# Reading a minibinder interface on a DUF6252 family protein

The target is a DUF6252 family protein from Xanthomarina gelatinilytica, or possibly one domain of it: MKKILILVLILNFACSNDDITEIQNNGTGGISCLVNGQVLKPKTNSVFGPSTQYFKIYDDQGITYINVGFYNKNSNSEWKIVDIYIPNIEYRDSITNQINSLVGTYNLKENNGTNSYGTYDINVLDNFPTYTTTENHNGELKIDYHDIDNFIVSGTFWFNAVDENGEIVEIREGRFDKEINN

The starting design is a 92-residue minibinder: SNPLDPTIVYLFFLAKHEKDEELSARYRGYAREIDRYAESAEIDEEIKETLREIFEIQDKYPFSPLLPSPEEAERLLRLLRALARLARERSR

Folding the sequences together gives this model.
Amino acid sequence: MKKILILVLILNFACSNDDITEIQNNGTGGISCLVNGQVLKPKTNSVFGPSTQYFKIYDDQGITYINVGFYNKNSNSEWKIVDIYIPNIEYRDSITNQINSLVGTYNLKENNGTNSYGTYDINVLDNFPTYTTTENHNGELKIDYHDIDNFIVSGTFWFNAVDENGEIVEIREGRFDKEINN
Amino acid sequence: SNPLDPTIVYLFFLAKHEKDEELSARYRGYAREIDRYAESAEIDEEIKETLREIFEIQDKYPFSPLLPSPEEAERLLRLLRALARLARERSR
Repeated sequence: MKKILILVLILNFACSNDDITEIQNNGTGGISCLVNGQVLKPKTNSVFGPSTQYFKIYDDQGITYINVGFYNKNSNSEWKIVDIYIPNIEYRDSITNQINSLVGTYNLKENNGTNSYGTYDINVLDNFPTYTTTENHNGELKIDYHDIDNFIVSGTFWFNAVDENGEIVEIREGRFDKEINN
Repeated sequence: SNPLDPTIVYLFFLAKHEKDEELSARYRGYAREIDRYAESAEIDEEIKETLREIFEIQDKYPFSPLLPSPEEAERLLRLLRALARLARERSR
């Protein structure tokens, strides 16, 4: 029994080590993913400022959309931003004004003004292109859990993205466990 | 720890995605100017207050494809001009 318990604890430590975050369905797991097989987590050198990770719902001129993502600043010249945009959602029912469940699957593809899409930006200085999802390099965001009363959402994401030069990035094992609008 | 970093990153994002070329150039210009002083500027309460107002705008549109409105962009540019001036004055 002790050896089996030790094995379970070791497996739990390996799954919850510093390399990647875990979903807990309580808004505290944060956002992380693999970028070309490498763990990426929110990071900043400052505690003063806006959040480095977010799940936002916007209502701008009658258009409701979701923006979810995070950034990692390793140095002044090395910034990485993972971002997903889901347009035209019905967050509140137009008749009852009750919050709708967001649970579902959202395909990430070409940014044509109506599609959901994902982006990856590196070194957001001049001369570095943005990687964006397209019809041929696509993915999905899946919301698995939505606690409407506590404004908590959890789920997963993955996508391929391509830059203007045809270079591809693979975003894998994406997960989020966030409070909405924080 | 650099309290100016979130603003610098945000401005480069805005510049990259802004279709108005003049506005894009202004965002990039302020990002480069603020970045020049970011490591040397003493962060005082006047800088922090200016940053809080900028953060209010950023929190509404964090790396969002829906960019600040014309009115919010004008307010943001005024705040950035003040921030750049303060950062330069607080630098040694």

The target's site combines strands rich in aromatic residues with loops bearing Phe48, Pro50, Leu125 and Asp126. The binder's helix 1 lies against target Trp79 and Leu125, its helix 3 covers Phe48 and Pro50, and the following loop crosses the strands.

All structures here are computed, as is every verdict on binding; nothing is measured. Each trial alters the incumbent, the best binder so far.

## The Leu125 loop and the Tyr85 surface

Trial 1 makes Asp35Lys in helix 2, and computed binding goes up. The aspartate grazes target Asn76, whereas the lysine grazes Leu125. Contacts shift elsewhere too, with binder Pro6 gaining target Trp79 and binder Lys16 losing its salt bridge to Asp121. A positive charge may suit the neighborhood of target Asp126, though it forms no salt bridge there. Lys35 is carried forward.

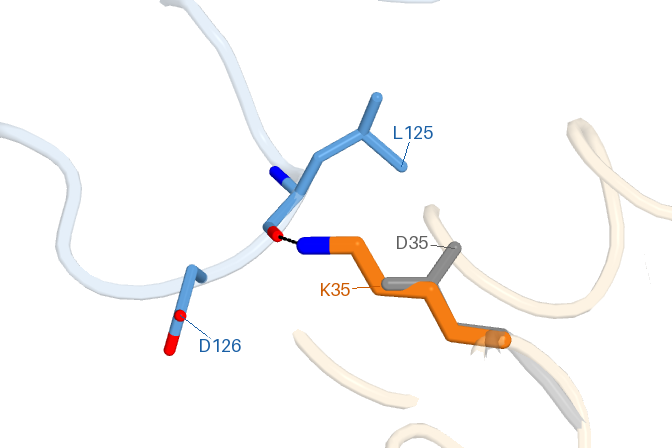
Asp35Lys near target Leu125 and Asp126, with the old binder laid onto the new pose, the old side chain gray, the new one orange and target residues blue. Throughout, dashed lines are the polar contacts of just the one model drawn; only those that persist from model to model count as bonds in the text.

In trial 2, Phe12Ile in helix 1 scores below the incumbent. Isoleucine keeps target Leu125 but trades Asp126 for Phe128, and binder Phe63 loses its backbone hydrogen bond to target Tyr85. A flat ring probably fits this loop better than a branched chain.

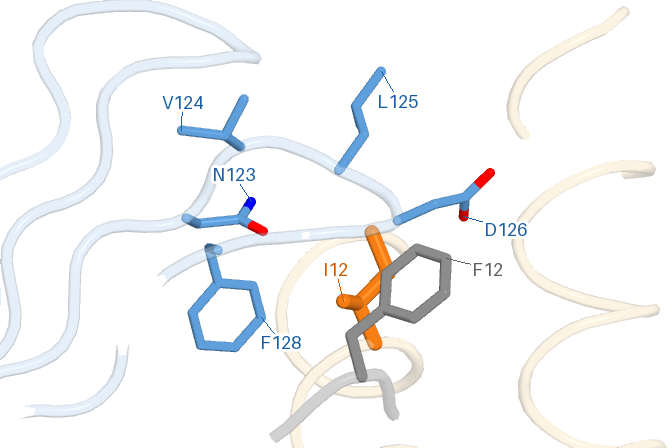
Phe12Ile beside target Leu125, Asp126 and Phe128.

Trial 3, Pro65Phe in the binder's loop, is predicted to be harmful. The ring adds target Tyr117 to proline's contact with Tyr85, but the backbone hydrogen bond from binder Phe63 to Tyr85 disappears. Proline's rigidity may matter more than extra packing.

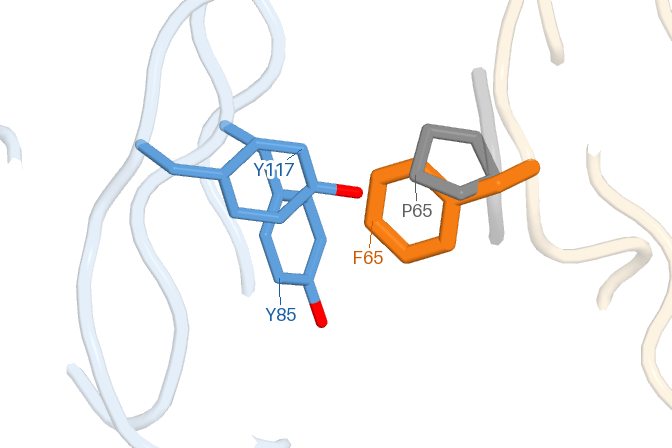
Pro65Phe with target Tyr85 and Tyr117.

## The Phe48 loop and the flanking helices

Phe55Leu, in helix 3, leaves computed binding about level in trial 4. Both side chains cover target Phe48, Gly49 and Pro50, suggesting that a sizeable hydrophobe suffices. The incumbent keeps Phe55.

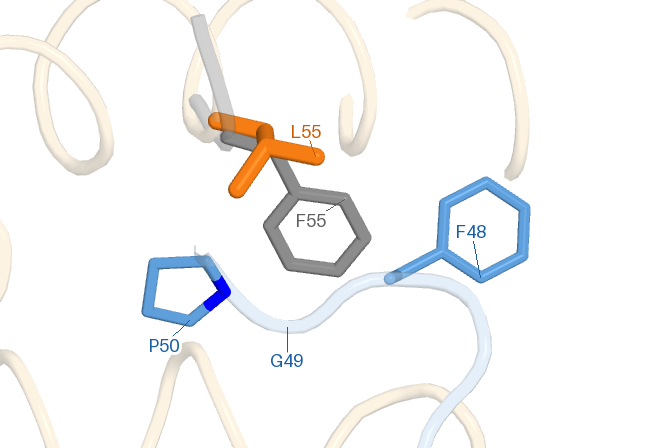
Phe55Leu against target Phe48, Gly49 and Pro50.

Trial 5 combines His17Phe/Leu51Ile, and computed binding goes down sharply. In the incumbent, His17 of helix 1 brushes target Asp121 and Thr130, while Leu51 of helix 3 rests on Phe48. The variant cannot be placed reliably, so its contacts offer no explanation and neither substitution can be singled out.

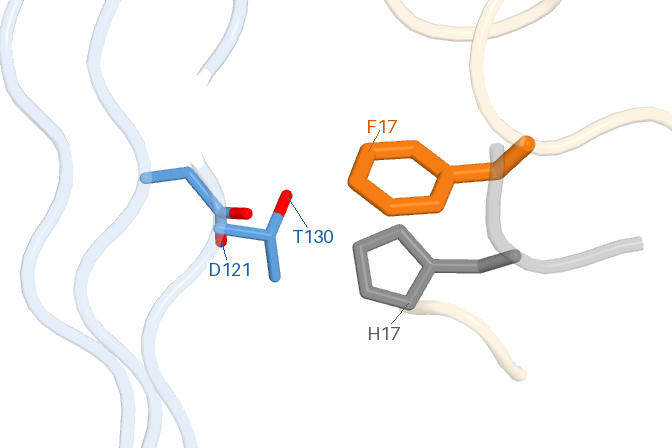
His17Phe near target Asp121 and Thr130.

The predicted effect of trial 6, Ala38Arg in helix 2, is positive. Alanine makes no lasting contact, but arginine reaches target Leu125, plausibly packing through the hydrocarbon part of its long side chain. Binder Leu66 also gains target Asp60, while binder Asp5 loses a salt bridge to Lys73. Arg38 joins the incumbent.

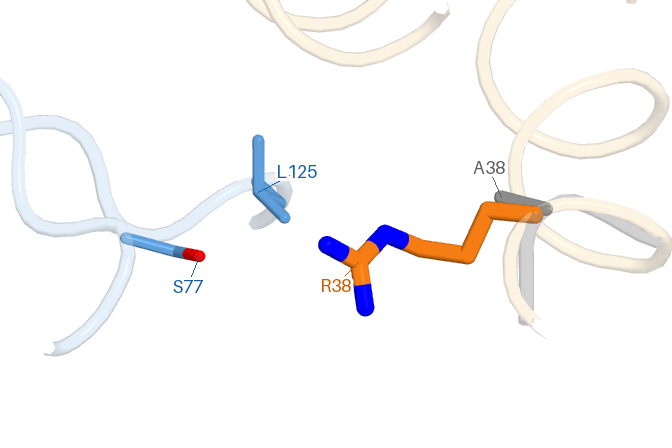
Ala38Arg with target Ser77 and Leu125.

With Phe12Met, trial 7 scores below the incumbent. Methionine exchanges target Leu125 and Asp126 for Phe128, and the binder's Lys48 and Leu51 come away from target Phe48. Like isoleucine, it seems a poor stand-in for the ring.

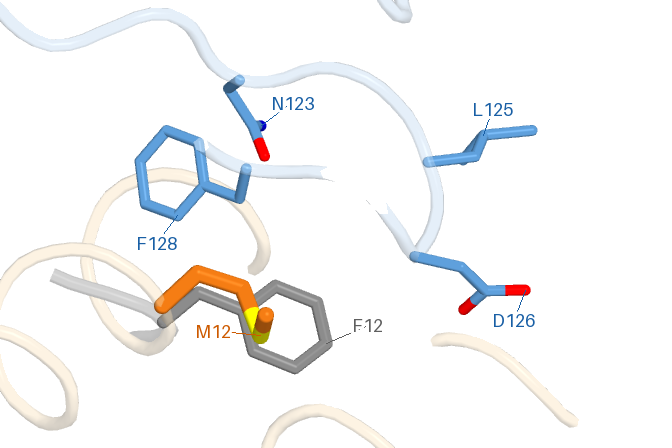
Phe12Met among target Leu125, Asp126 and Phe128.

## The strands and the neighboring Phe48 patch

Trial 8, Asp5Ser/Phe63Asn, has a strongly negative predicted effect. In helix 1, Asp5's packing on target Leu125 gives way to a serine hydrogen bond with Asn76. In the loop, Phe63's packing on target Tyr71 and Ile81 gives way to an asparagine hydrogen bond with Tyr54. Lost hydrophobic burial is a plausible cause, but the pair confounds the two effects.

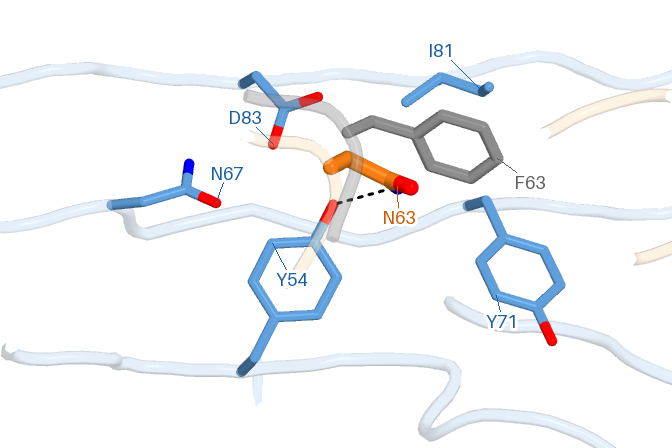
Phe63Asn near target Tyr54, Tyr71 and Ile81.

Computed binding goes down steeply with Pro62Glu in trial 9. This loop proline sits on target Tyr54 and Lys56, and the variant has no dependable pose. Glutamate may loosen the loop while putting a charge where a nonpolar ring fits.

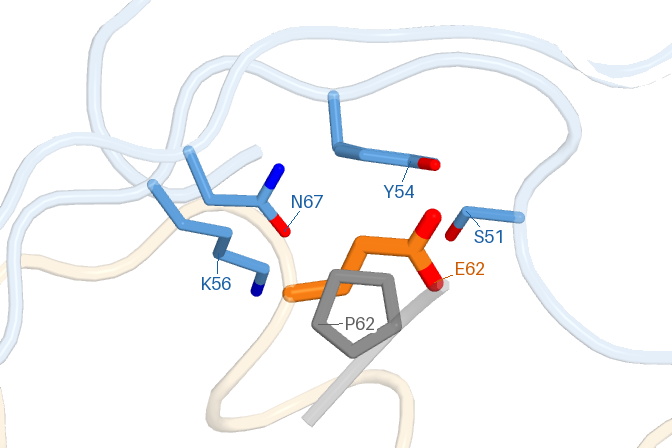
Pro62Glu near target Tyr54 and Lys56, with the variant laid onto the earlier design's pose.

Trial 10 introduces Leu51Trp, which is predicted to be harmful. Tryptophan still touches target Phe48, but the binder's Lys48 and Arg52 no longer do. The bulky indole may crowd its neighbors off that ring.

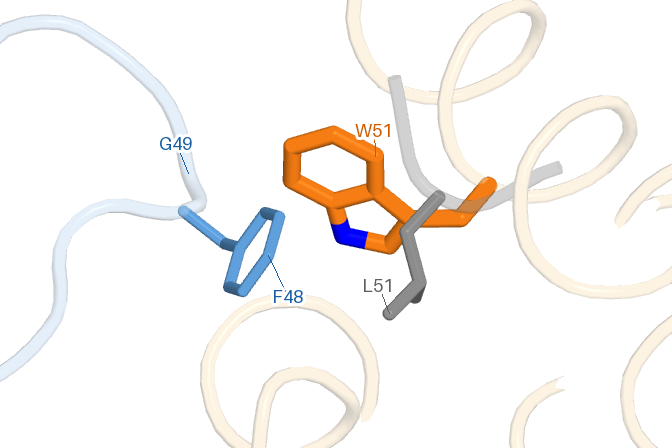
Leu51Trp beside target Phe48 and Gly49.

In trial 11, Phe63Leu scores far below the incumbent. Leucine makes a backbone hydrogen bond to target Tyr85 but loses the packing on Tyr71 and Ile81. Hydrophobicity alone appears insufficient here, which also makes Asn63 a likelier culprit in trial 8.

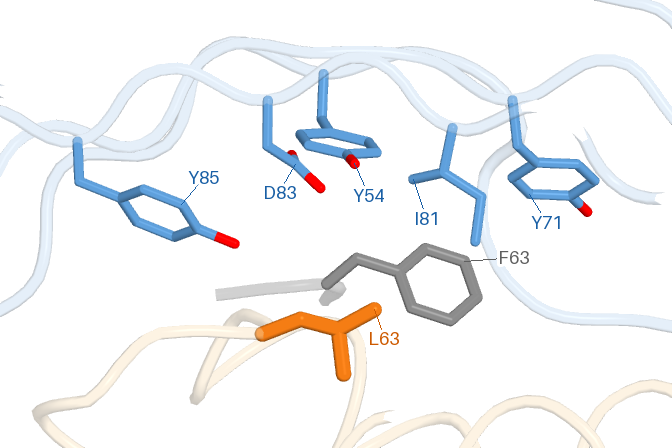
Phe63Leu with target Tyr71, Ile81 and Tyr85.

Trial 12, Phe63Trp, is predicted to be harmless, scoring about level with the incumbent. Tryptophan retains target Tyr71 and Ile81, adds Tyr54 and Trp79, and hydrogen-bonds to Tyr85 through its backbone. The position seems to need an aromatic ring, with no clear reward for a larger one. Phe63 stays.

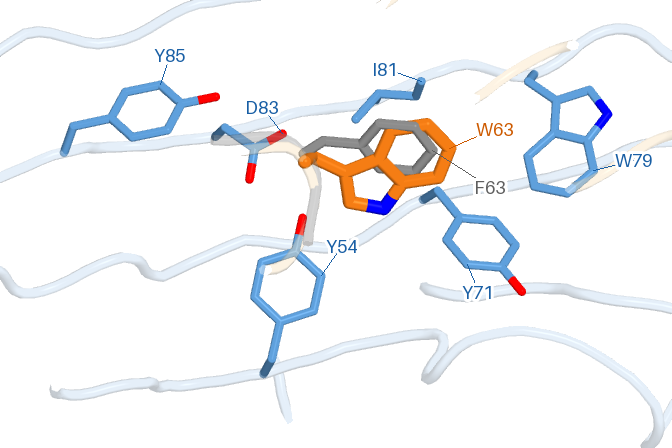
Phe63Trp among target Tyr54, Tyr71, Trp79, Ile81 and Tyr85.

## Helix 3 along Pro50 and Ser51

For Leu51Ile/Asp59Asn in trial 13, the predicted effect is large and negative. Isoleucine loses leucine's hold on target Phe48, as does neighboring binder Arg52. Asn59 preserves aspartate's hydrogen bonds, to the backbone of target Ser51 and through its own backbone to Lys56, but loses Pro50. Isoleucine branches close to the backbone and may fit poorly, although it is never tested alone.

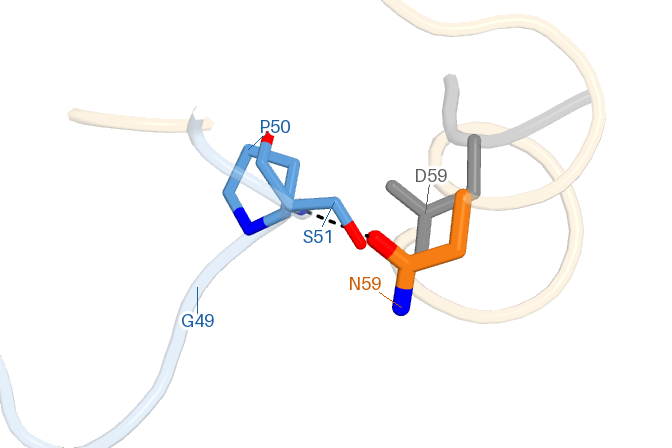
Asp59Asn near target Gly49, Pro50 and Ser51.

Trial 14 pairs Thr50Val/Asp59Asn and scores above the incumbent. Neither threonine nor valine at binder position 50 steadily touches the target. Asn59 keeps both hydrogen bonds and the packing on target Pro50, while binder Tyr61 gains target Tyr58. The gain cannot be assigned to either substitution, but Asn59 is evidently tolerable here, pointing toward Ile51 as the problem in trial 13. Both substitutions are carried forward.

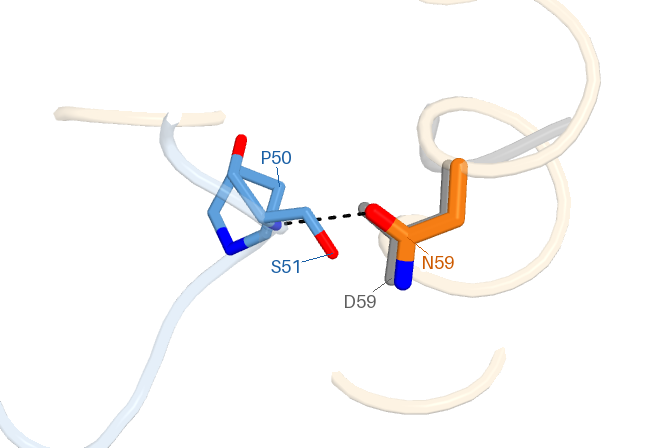
Asp59Asn beside target Pro50 and Ser51.

## The margins of the interface

Glu21Pro, in trial 15, is predicted to be very harmful. Neither residue has a steady target contact, and binder Lys16 even gains polar contacts with target Asp121 and Thr130. The contacts do not explain the drop; proline may disturb the local backbone of helix 2.

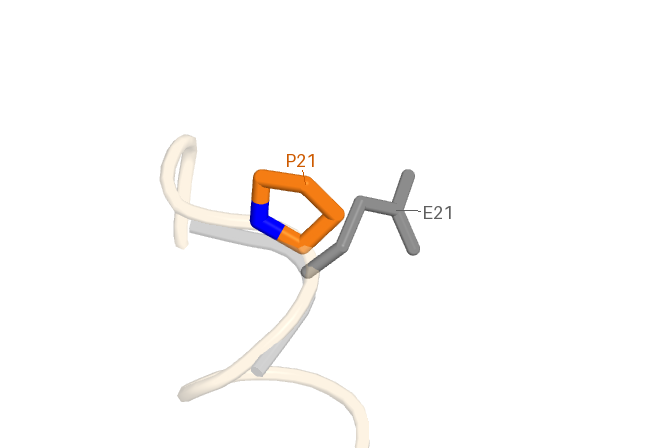
Glu21Pro, with no target residue close enough to draw.

Trial 16 makes Leu67Ala/Glu72Asp, and computed binding is essentially unchanged. Leu67 in the loop only skims target Asp60, a contact that alanine loses, and neither acid at position 72 in helix 4 engages the target. The pair is not retained.

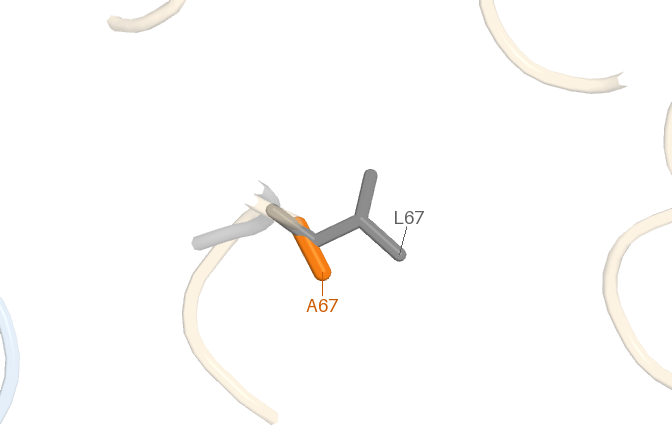
Leu67Ala, with no target residue close enough to draw.

In trial 17, Glu56Ala in helix 3 has a negative predicted effect. Neither side chain holds a target contact, though binder Phe13 loses its packing on target Asp121. Any effect is presumably indirect.

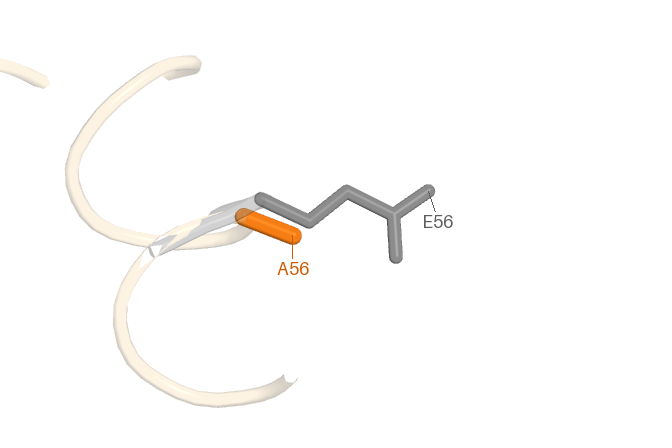
Glu56Ala, with no target residue close enough to draw.

Computed binding goes down with Lys35His in trial 18. Histidine packs on target Leu125, which lysine only grazes, so closer contact is not enough. Since histidine is mostly neutral and the original aspartate negative, both comparisons fit a preference for positive charge here.

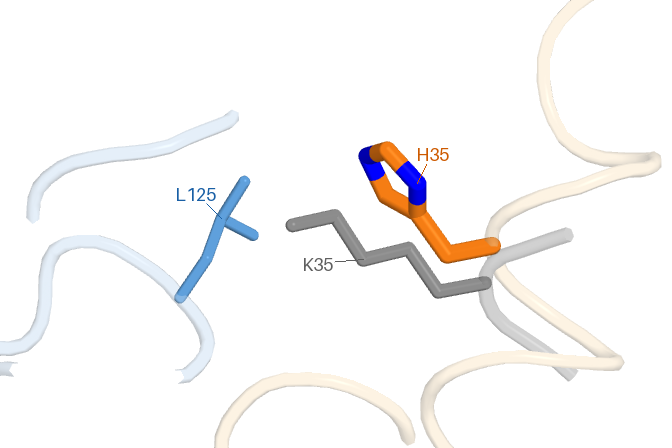
Lys35His next to target Leu125.

## The assembled interface

The best design comes from trial 14 and carries Asp35Lys/Ala38Arg/Thr50Val/Asp59Asn. Its computed binding is far above that of the start, and its interface is modelled with confidence.

Its sequence is: SNPLDPTIVYLFFLAKHEKDEELSARYRGYAREIKRYRESAEIDEEIKEVLREIFEIQNKYPFSPLLPSPEEAERLLRLLRALARLARERSR

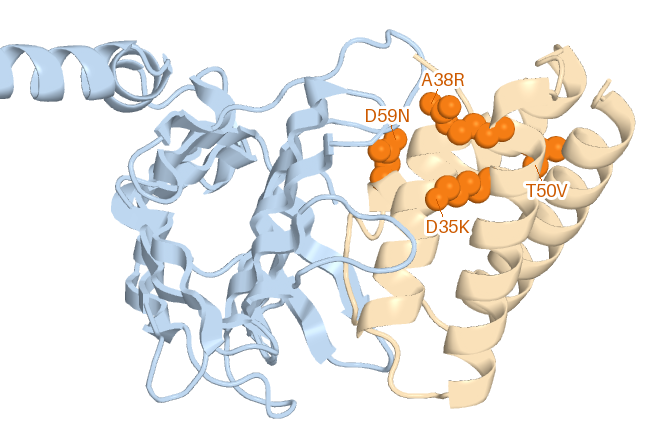
The whole final complex, with the target pale blue, the binder pale orange and side chains that differ from the start as orange spheres.

## What this target wants from a binder

On the strands, the predictions favor an aromatic residue, Phe or Trp, at binder position 63 against target Tyr71 and Ile81, flanked by prolines at 62 and 65. Over the target's Phe48–Pro50 loop, they favor leucine at binder position 51 and either Phe or Leu at 55. At binder position 59, Asp and Asn both supply the hydrogen bonds, and Asn is favored in company with Val50. Around target Leu125 and Asp126, the preferred binder residues are Phe12 and the long, positively charged Lys35 and Arg38.

The predictions argue against nonaromatic replacements at binder positions 12 and 63, replacing either loop proline, and tryptophan or probably isoleucine at 51. They also disfavor Pro21 and Ala56, although neither touches the target steadily. Added contacts alone are a poor guide, as Phe65 and His35 both gain packing while computed binding goes down.